Designing a minibinder against an archaeal PUA-like domain

The binder covers a helix, the neighbouring strand edge and nearby loops on its target, the rRNA small subunit methyltransferase F RNA-binding PUA-like domain-containing protein from the DPANN group. However plausible, all structures and binding effects here are computed, not measured.

Target sequence: MNVKFLKSGEKKKLFSELDEKFGIDKVNYLLFETGKDKIRGYSGHLTREEIMELGEIANVEIIGMYLFKKEVWGVRLSHDAVHAFSDKIKKGIFSIGKEDFDKWIRGNDIDVKCEKGAVILKYGEDFVGCGVSNGEKIFNYVPNERRIRSRG

Starting binder, 65 residues: QNKSKEDIEEAIRKARIFLLVFEVQKEQVEQEKSNDEESKANRIKFTPNEERMDKVIKRLEELLQ

Predicted structure:
């Protein structure tokens, strides 16, 4: 496995963006990049050095949890990251009603006017995911295994 | 036959890697019992690589001669 830990400059840029867009001011994970655009976070007890040493004699298949995706226009949160940071998200929030929530949990996009960019969706008291608005629609990136099937 | 300080330190580090593998294998079994975000963030899954293990063992043998 090719593990590319984020350099200090990359972390600073990421943290600034998370704070500016979502109010997330503390990220307590060892951060590393997989592929070109996904960032995973590890919070177990192994150090960076121990993870590298493990790679000397093993194929490391999974480390931590997928948290962020870098898009051309900015960063968005994974579904798991929304839950992991739920107590730290302070802005970039868009509240939805029952009809849109029902569409959202079934894996559908929702047709609402919303400021462009990544947005944290809230239904009642709960954050329910991170979508991306084009101004007229919020696109759904929730993985298939977390979606609720349509009734009927 | 004199071993440098660097050779001894390398041998100790490589021997410790096998202890690390044992410890992580034990943790891997426990980690697979939960799917919450905290458990996912602590997870490491690996498969030992026989070719790499053999190289490390061979290097250890060289350092201990």
């Amino acid at each position: 496995m090719n593990v590319k830990f984020l350099k200090s400059g990359e972390k600073k840029k990421l943290f600034s963006e998370l704070d500016e867009k979502f109010g997330i001011d503390k990220v307590n994970y060892l951060l590393f990049e997989t592929g070109k655009d996904k960032i995973r976070g590890y919070s177990g007890h192994l150090t960076r050095e121990e993870i590298m040493e493990l790679g000397e004699i093993a194929n490391v298949e999974i480390i931590g949890m997928y948290l962020f995706k870098k898009e051309v226009w900015g960063v968005r949160l994974s579904h798991d990251a929304v839950h992991a940071f739920s107590d730290k998200i302070k802005k970039g929030i868009f509240s939805i009603g029952k009809e849109d929530f029902d569409k959202w949990i079934r894996g559908n996009d929702i047709d609402v006017k919303c400021e462009k960019g990544a947005v944290i969706l809230k239904y009642g008291e709960d954050f329910v995911g991170c979508g991306v608005s084009n101004g007229e629609k919020i696109f759904n990136y929730v993985p298939n295994e977390r979606r609720i099937r349509s009734r009927g | 036959q004199n071993k440098s300080k660097e050779d001894i330190e390398e041998a100790i580090r490589k021997a410790r890697i096998f202890l690390l593998v044992f410890e992580v294998q034990k943790e891997q079994v426990e980690q697979e019992k939960s799917n919450d975000e905290e458990s996912k963030a602590n997870r490491i899954k690996f498969t030992p690589n026989e070719e790499r293990m053999d190289k490390v063992i061979k290097r250890l043998e060289e350092l201990l001669q």

Substitutions are always in the binder. Each variant is compared with the parent sequence, the best design so far, which changes only where stated.

1. V24, in the first helix, rests on target L46, and strand residue F46 on target L54 and A58. What does V24A/F46S do? Prediction: The variant is a far poorer predicted binder, with no reliable placement. Shrinking both side chains probably removes too much hydrophobic packing.

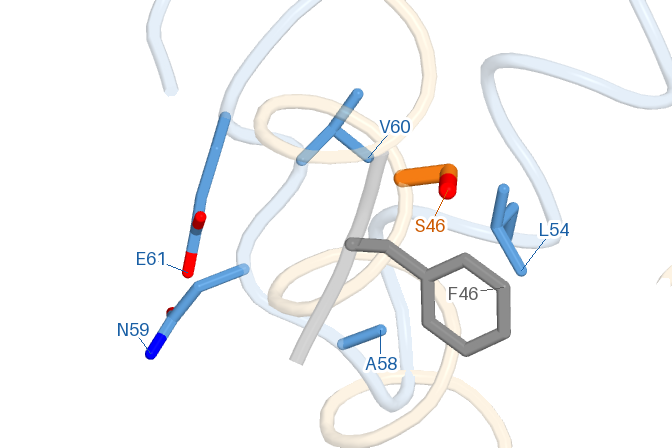
F46S on the parent's pose, with the old side chain gray, the new orange, and target L54, A58, N59, V60 and E61 blue. Each close-up shows one of several predicted models, with close polar atoms joined by dashes; some don't hold up in repeat predictions, and the text doesn't count them.

2. I17, in the first helix, touches target E53, E56 and I57; M53, in the third, also meets I57. How does I17G/M53L fare? Prediction: It is expected to be a weaker binder. L53 retains its contact but G17 holds none, making glycine the likelier cause.

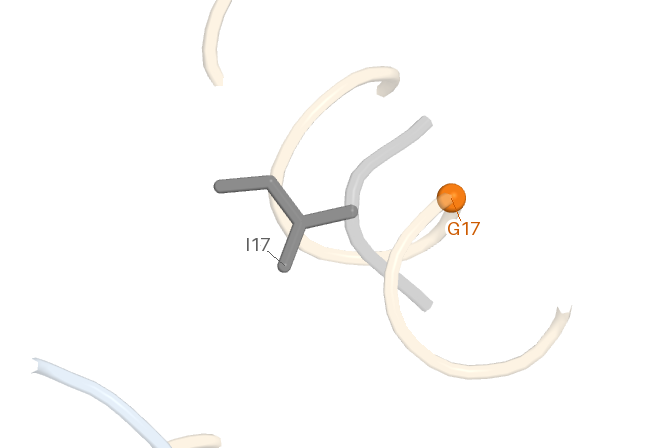
I17G, with the parent laid onto the variant's pose.

3. Strand residue I44 contacts target Y42 and L46, P48 grazes target I57 and A58, and loop residue N49 bonds to the backbone of I57. What follows from I44L/P48F/N49L? Prediction: A much weaker binder is expected. No convincing complex forms, perhaps because the strand and its exit loop change shape.

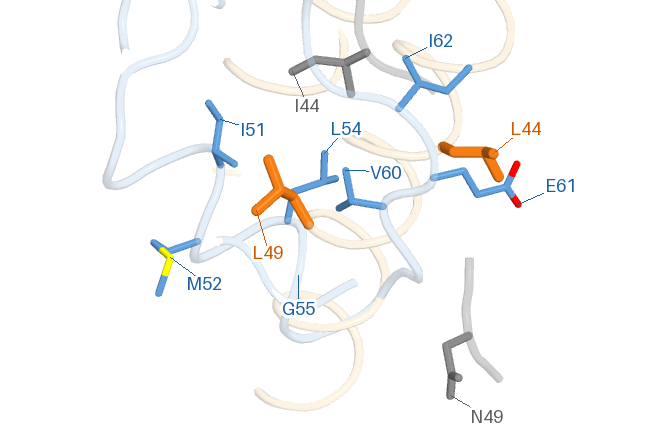
I44L/N49L on the parent's pose, near target L54, G55, V60 and I62.

4. P48 sits at the interface's fringe, while third-helix R52 hydrogen-bonds to target N59 and the backbone of G55 and A58. What about P48Q/R52N? Prediction: This is a far poorer predicted binder. Its position is uncertain; losing proline's rigidity may matter, but neither substitution is isolated.

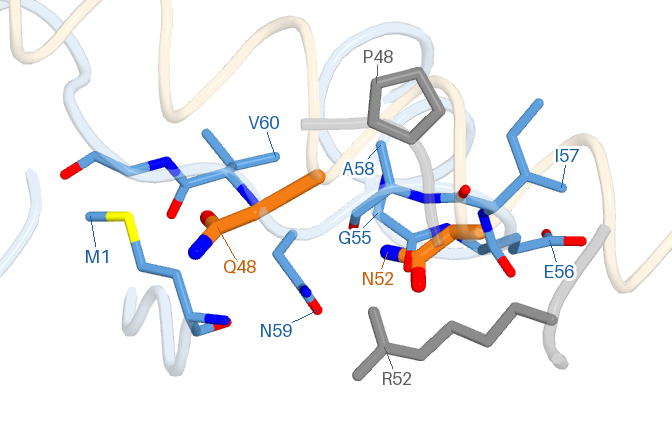
P48Q/R52N on the parent's pose, along target G55 to E61.

5. First-helix L20 lies against target E50 and L54, V24 against target L46, and R52 against target E56 and I57. How does L20E/V24T/R52T compare? Prediction: It is expected to bind far more weakly. No clear binding mode emerges, possibly because polar groups enter a hydrophobic patch and E20 repels target E50.

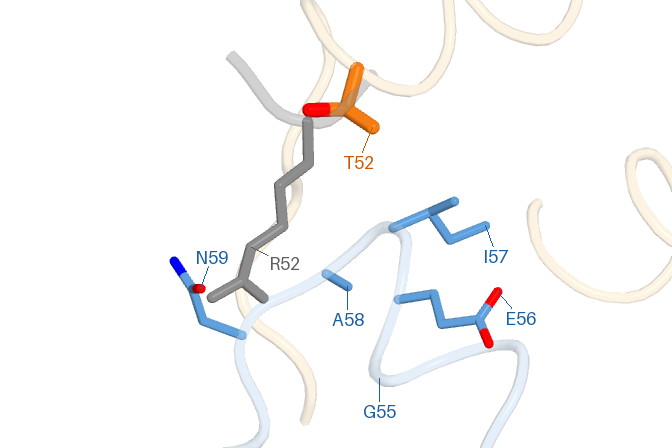
R52T beside target G55 to N59.

6. I8 has no lasting target contact. In the second helix, A41 touches target Y29 and M65, and N42 hydrogen-bonds to target S43 and G44. What does I8Q/A41G/N42E do? Prediction: Expected binding is about unchanged. G41 keeps a backbone bond to target S43 and E42 still meets target G44, which apparently suffices.

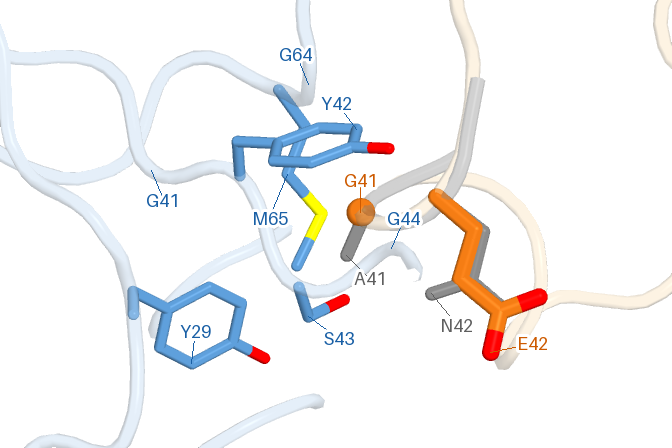
A41G/N42E near target Y29, S43, G44 and M65.

7. N42 bonds to target S43 and G44, and F46 covers target L54 and A58. How does N42D/F46I fare? Prediction: It is a far better predicted binder and becomes the parent sequence. D42 preserves the hydrogen bonds, while I46 additionally reaches target V60. Branched isoleucine may suit the strand better, though either substitution could contribute.

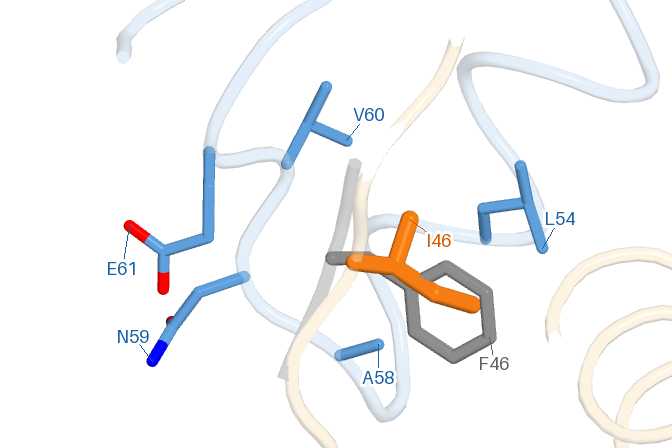
F46I near target L54, A58 and V60.

8. First-helix R13 forms salt bridges with target E53 and E56, F18 touches target I57, and second-helix K40 pairs with target D80. What about R13K/F18L/K40N? Prediction: It is a comparable predicted binder. All these contacts fade, and N40 only brushes target G64 and M65, suggesting they add little.

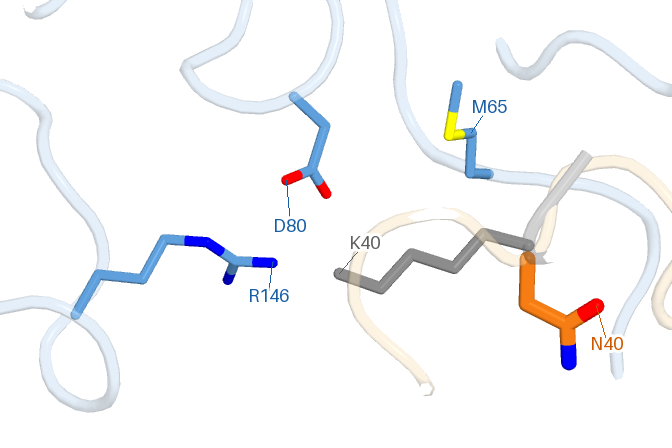
K40N near target M65, D80 and R146.

9. D42 hydrogen-bonds to target S43 and G44, and I46 nestles among target L54, A58 and V60. What follows from D42I/I46A? Prediction: A weaker binder is expected. I42 loses those bonds and A46 no longer reaches target A58; either loss could be responsible.

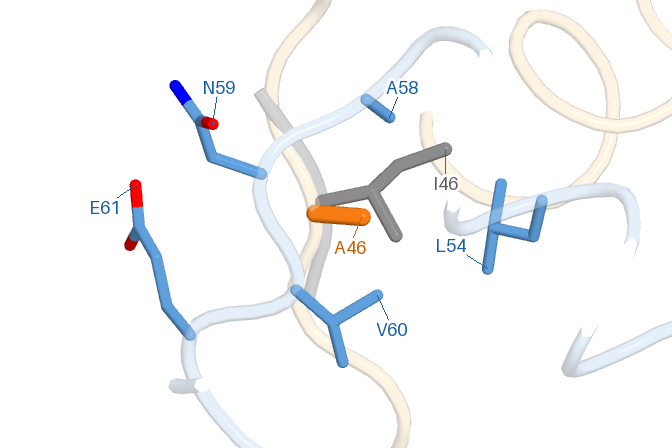
I46A near target L54, A58 and V60.

10. I17 lies along the target helix, while N49 bonds to target I57 and N59. How does I17Y/N49V compare? Prediction: The result is a far poorer predicted binder, without a dependable docking position. Tyrosine may crowd the helix, and valine may distort the binder's loop.

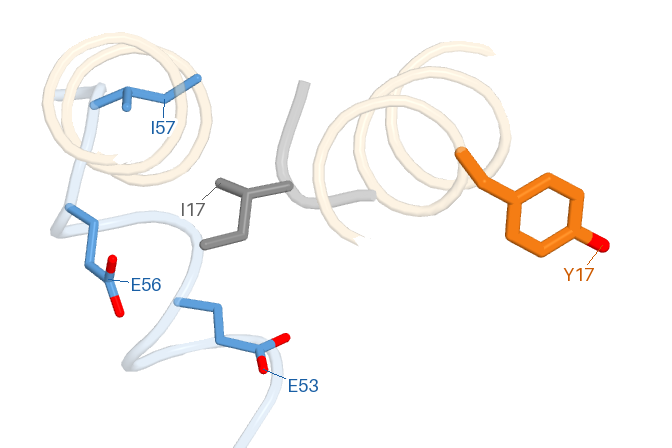
I17Y on the parent's pose, beside target E53, E56 and I57.

11. L20 contacts target E50 and L54, A41 target Y29 and M65, and M53 target I57. What does L20N/A41G/M53I do? Prediction: It is expected to be a much weaker binder. N20 loses its contacts and I53 only skims target I57. Since variant 6 tolerates A41G, reduced helix packing is the likelier explanation.

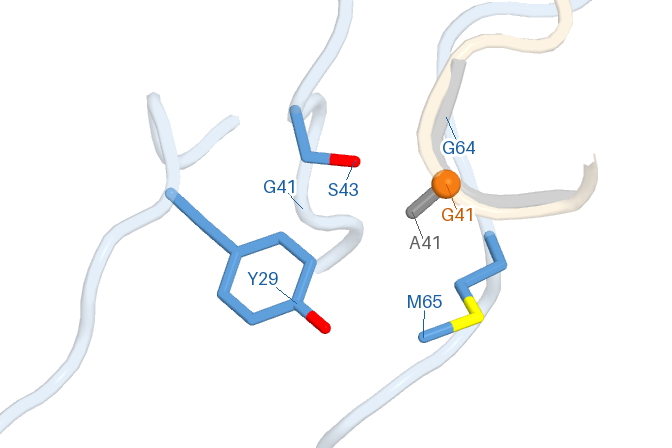
A41G near target Y29, S43 and M65.

12. D42 bonds to target S43 and G44; strand residue T47 pairs with the backbone of target N59 and hydrogen-bonds to target E61. What about D42N/T47N? Prediction: Far weaker binding is expected, and the complex is poorly defined. The starting binder docks with N42, so suspicion falls on losing threonine, which favors strands.

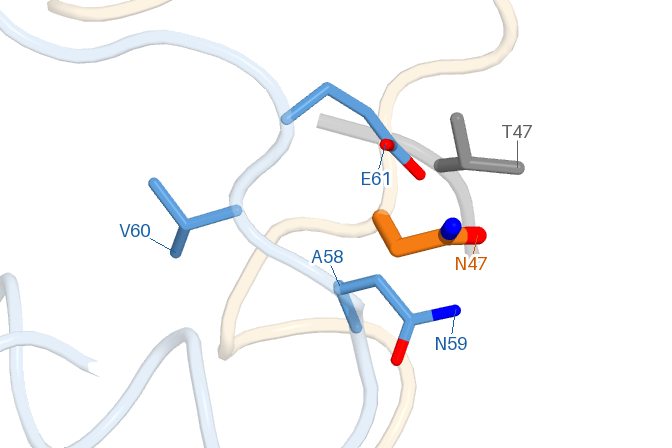
T47N on the parent's pose, beside target A58 to E61.

13. Strand residue K45 pairs backbone to backbone with target E61 and I62, and T47 also contacts E61. How does K45L/T47L fare? Prediction: It is a far poorer predicted binder and cannot be placed reliably. Leucine offers acidic E61 neither positive charge nor a side-chain hydrogen bond, which may undermine the pairing.

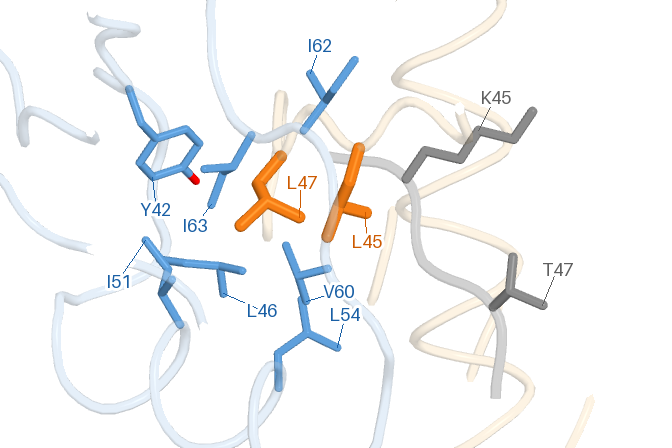
K45L/T47L with target Y42, L54, V60 and I62.

14. In the first helix, K14 forms a salt bridge with target E56, and V21 touches target L54 and I57; the binder's E50 has no stable partner. What follows from K14L/V21F/E50P? Prediction: This is a better predicted binder and the new parent sequence. F21 meets target I57 and A58, L14 grazes target E56, and P50 stays off the interface. The ring may improve packing, or proline may steady the start of the third helix.

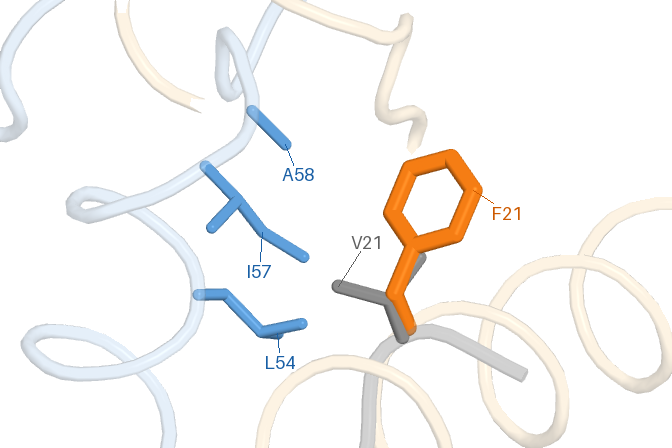
V21F near target L54, I57 and A58.

15. Second-helix E37 sits near the like-charged target D80, and loop residue R43 touches target I62 and bonds to target G64. What does E37D/R43I do? Prediction: Expected binding stays about level. D37 has no persistent contact, and I43 keeps the G64 backbone bond, which probably depends little on the side chain.

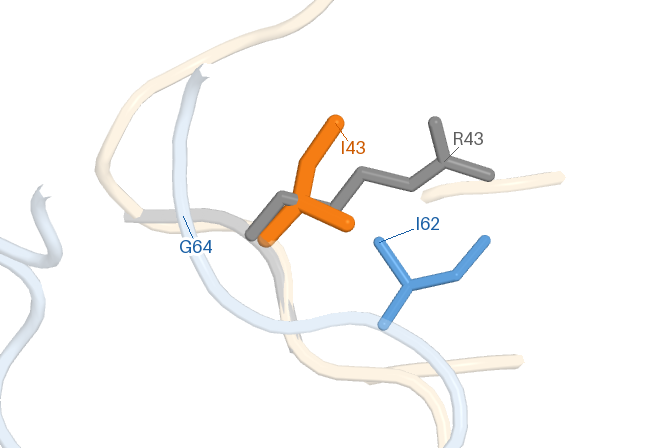
R43I beside target I62 and G64.

16. K40 contacts target M65 and D80, R52 bonds to the backbone of target G55 and A58, and third-helix V56 touches target I57. How does K40L/R52V/V56L compare? Prediction: It is a poorer predicted binder. Both leucines retain packing, but the D80 salt bridge and R52's bonds disappear, and the binder's N49 disengages. That loop disturbance may explain the decline.

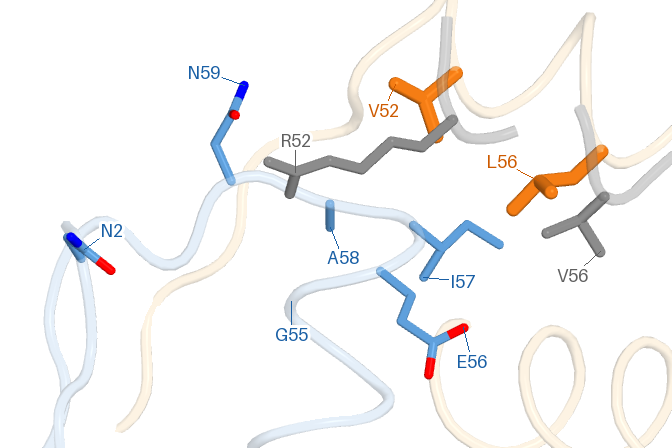
R52V/V56L near target G55 to N59.

17. I17 rests on target E53 and I57, E51 lies off the interface, and R52 bonds to target G55 and A58. What about I17T/E51K/R52A? Prediction: It is a similar predicted binder. T17 keeps both contacts and A52 touches target I57, suggesting that arginine's hydrogen bonds are dispensable here.

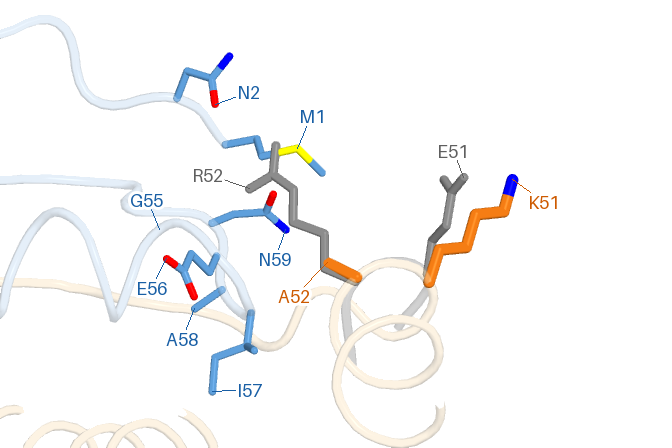
E51K/R52A near target M1, N2 and G55 to N59.

The best design carries K14L/V21F/N42D/F46I/E50P, from variants 7 and 14, and is expected to be a far stronger binder than the start.

Final sequence: QNKSKEDIEEAIRLARIFLLFFEVQKEQVEQEKSNDEESKADRIKITPNPERMDKVIKRLEELLQ

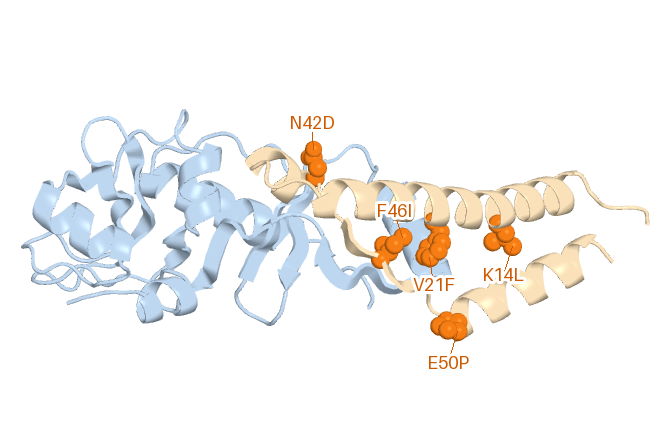
The final complex, with the target pale blue, the binder pale orange and substituted side chains as orange spheres.

The predictions favor a binder strand, positions 44 to 47, paired with target N59 to I62. The preferred arrangement has isoleucines at 44 and 46 against target V60, with lysine at 45 and threonine at 47 facing target E61. On either side, the binder's D42 and N49 supply short polar side chains for hydrogen bonding.

Over target L46, L54 and I57, the predictions favor hydrophobic packing from the binder's L20, F21, V24 and M53, with a medium-sized branched residue at 17. Binder positions 13, 18, 37, 40 and 43 appear more forgiving, and 52 accepts alanine.

They disfavor polar residues at binder position 20, very small ones at 46, glycine or tyrosine at 17, and hydrophobic replacements at 45, 47 and 49. Because every variant combines substitutions, each of these preferences remains an inference.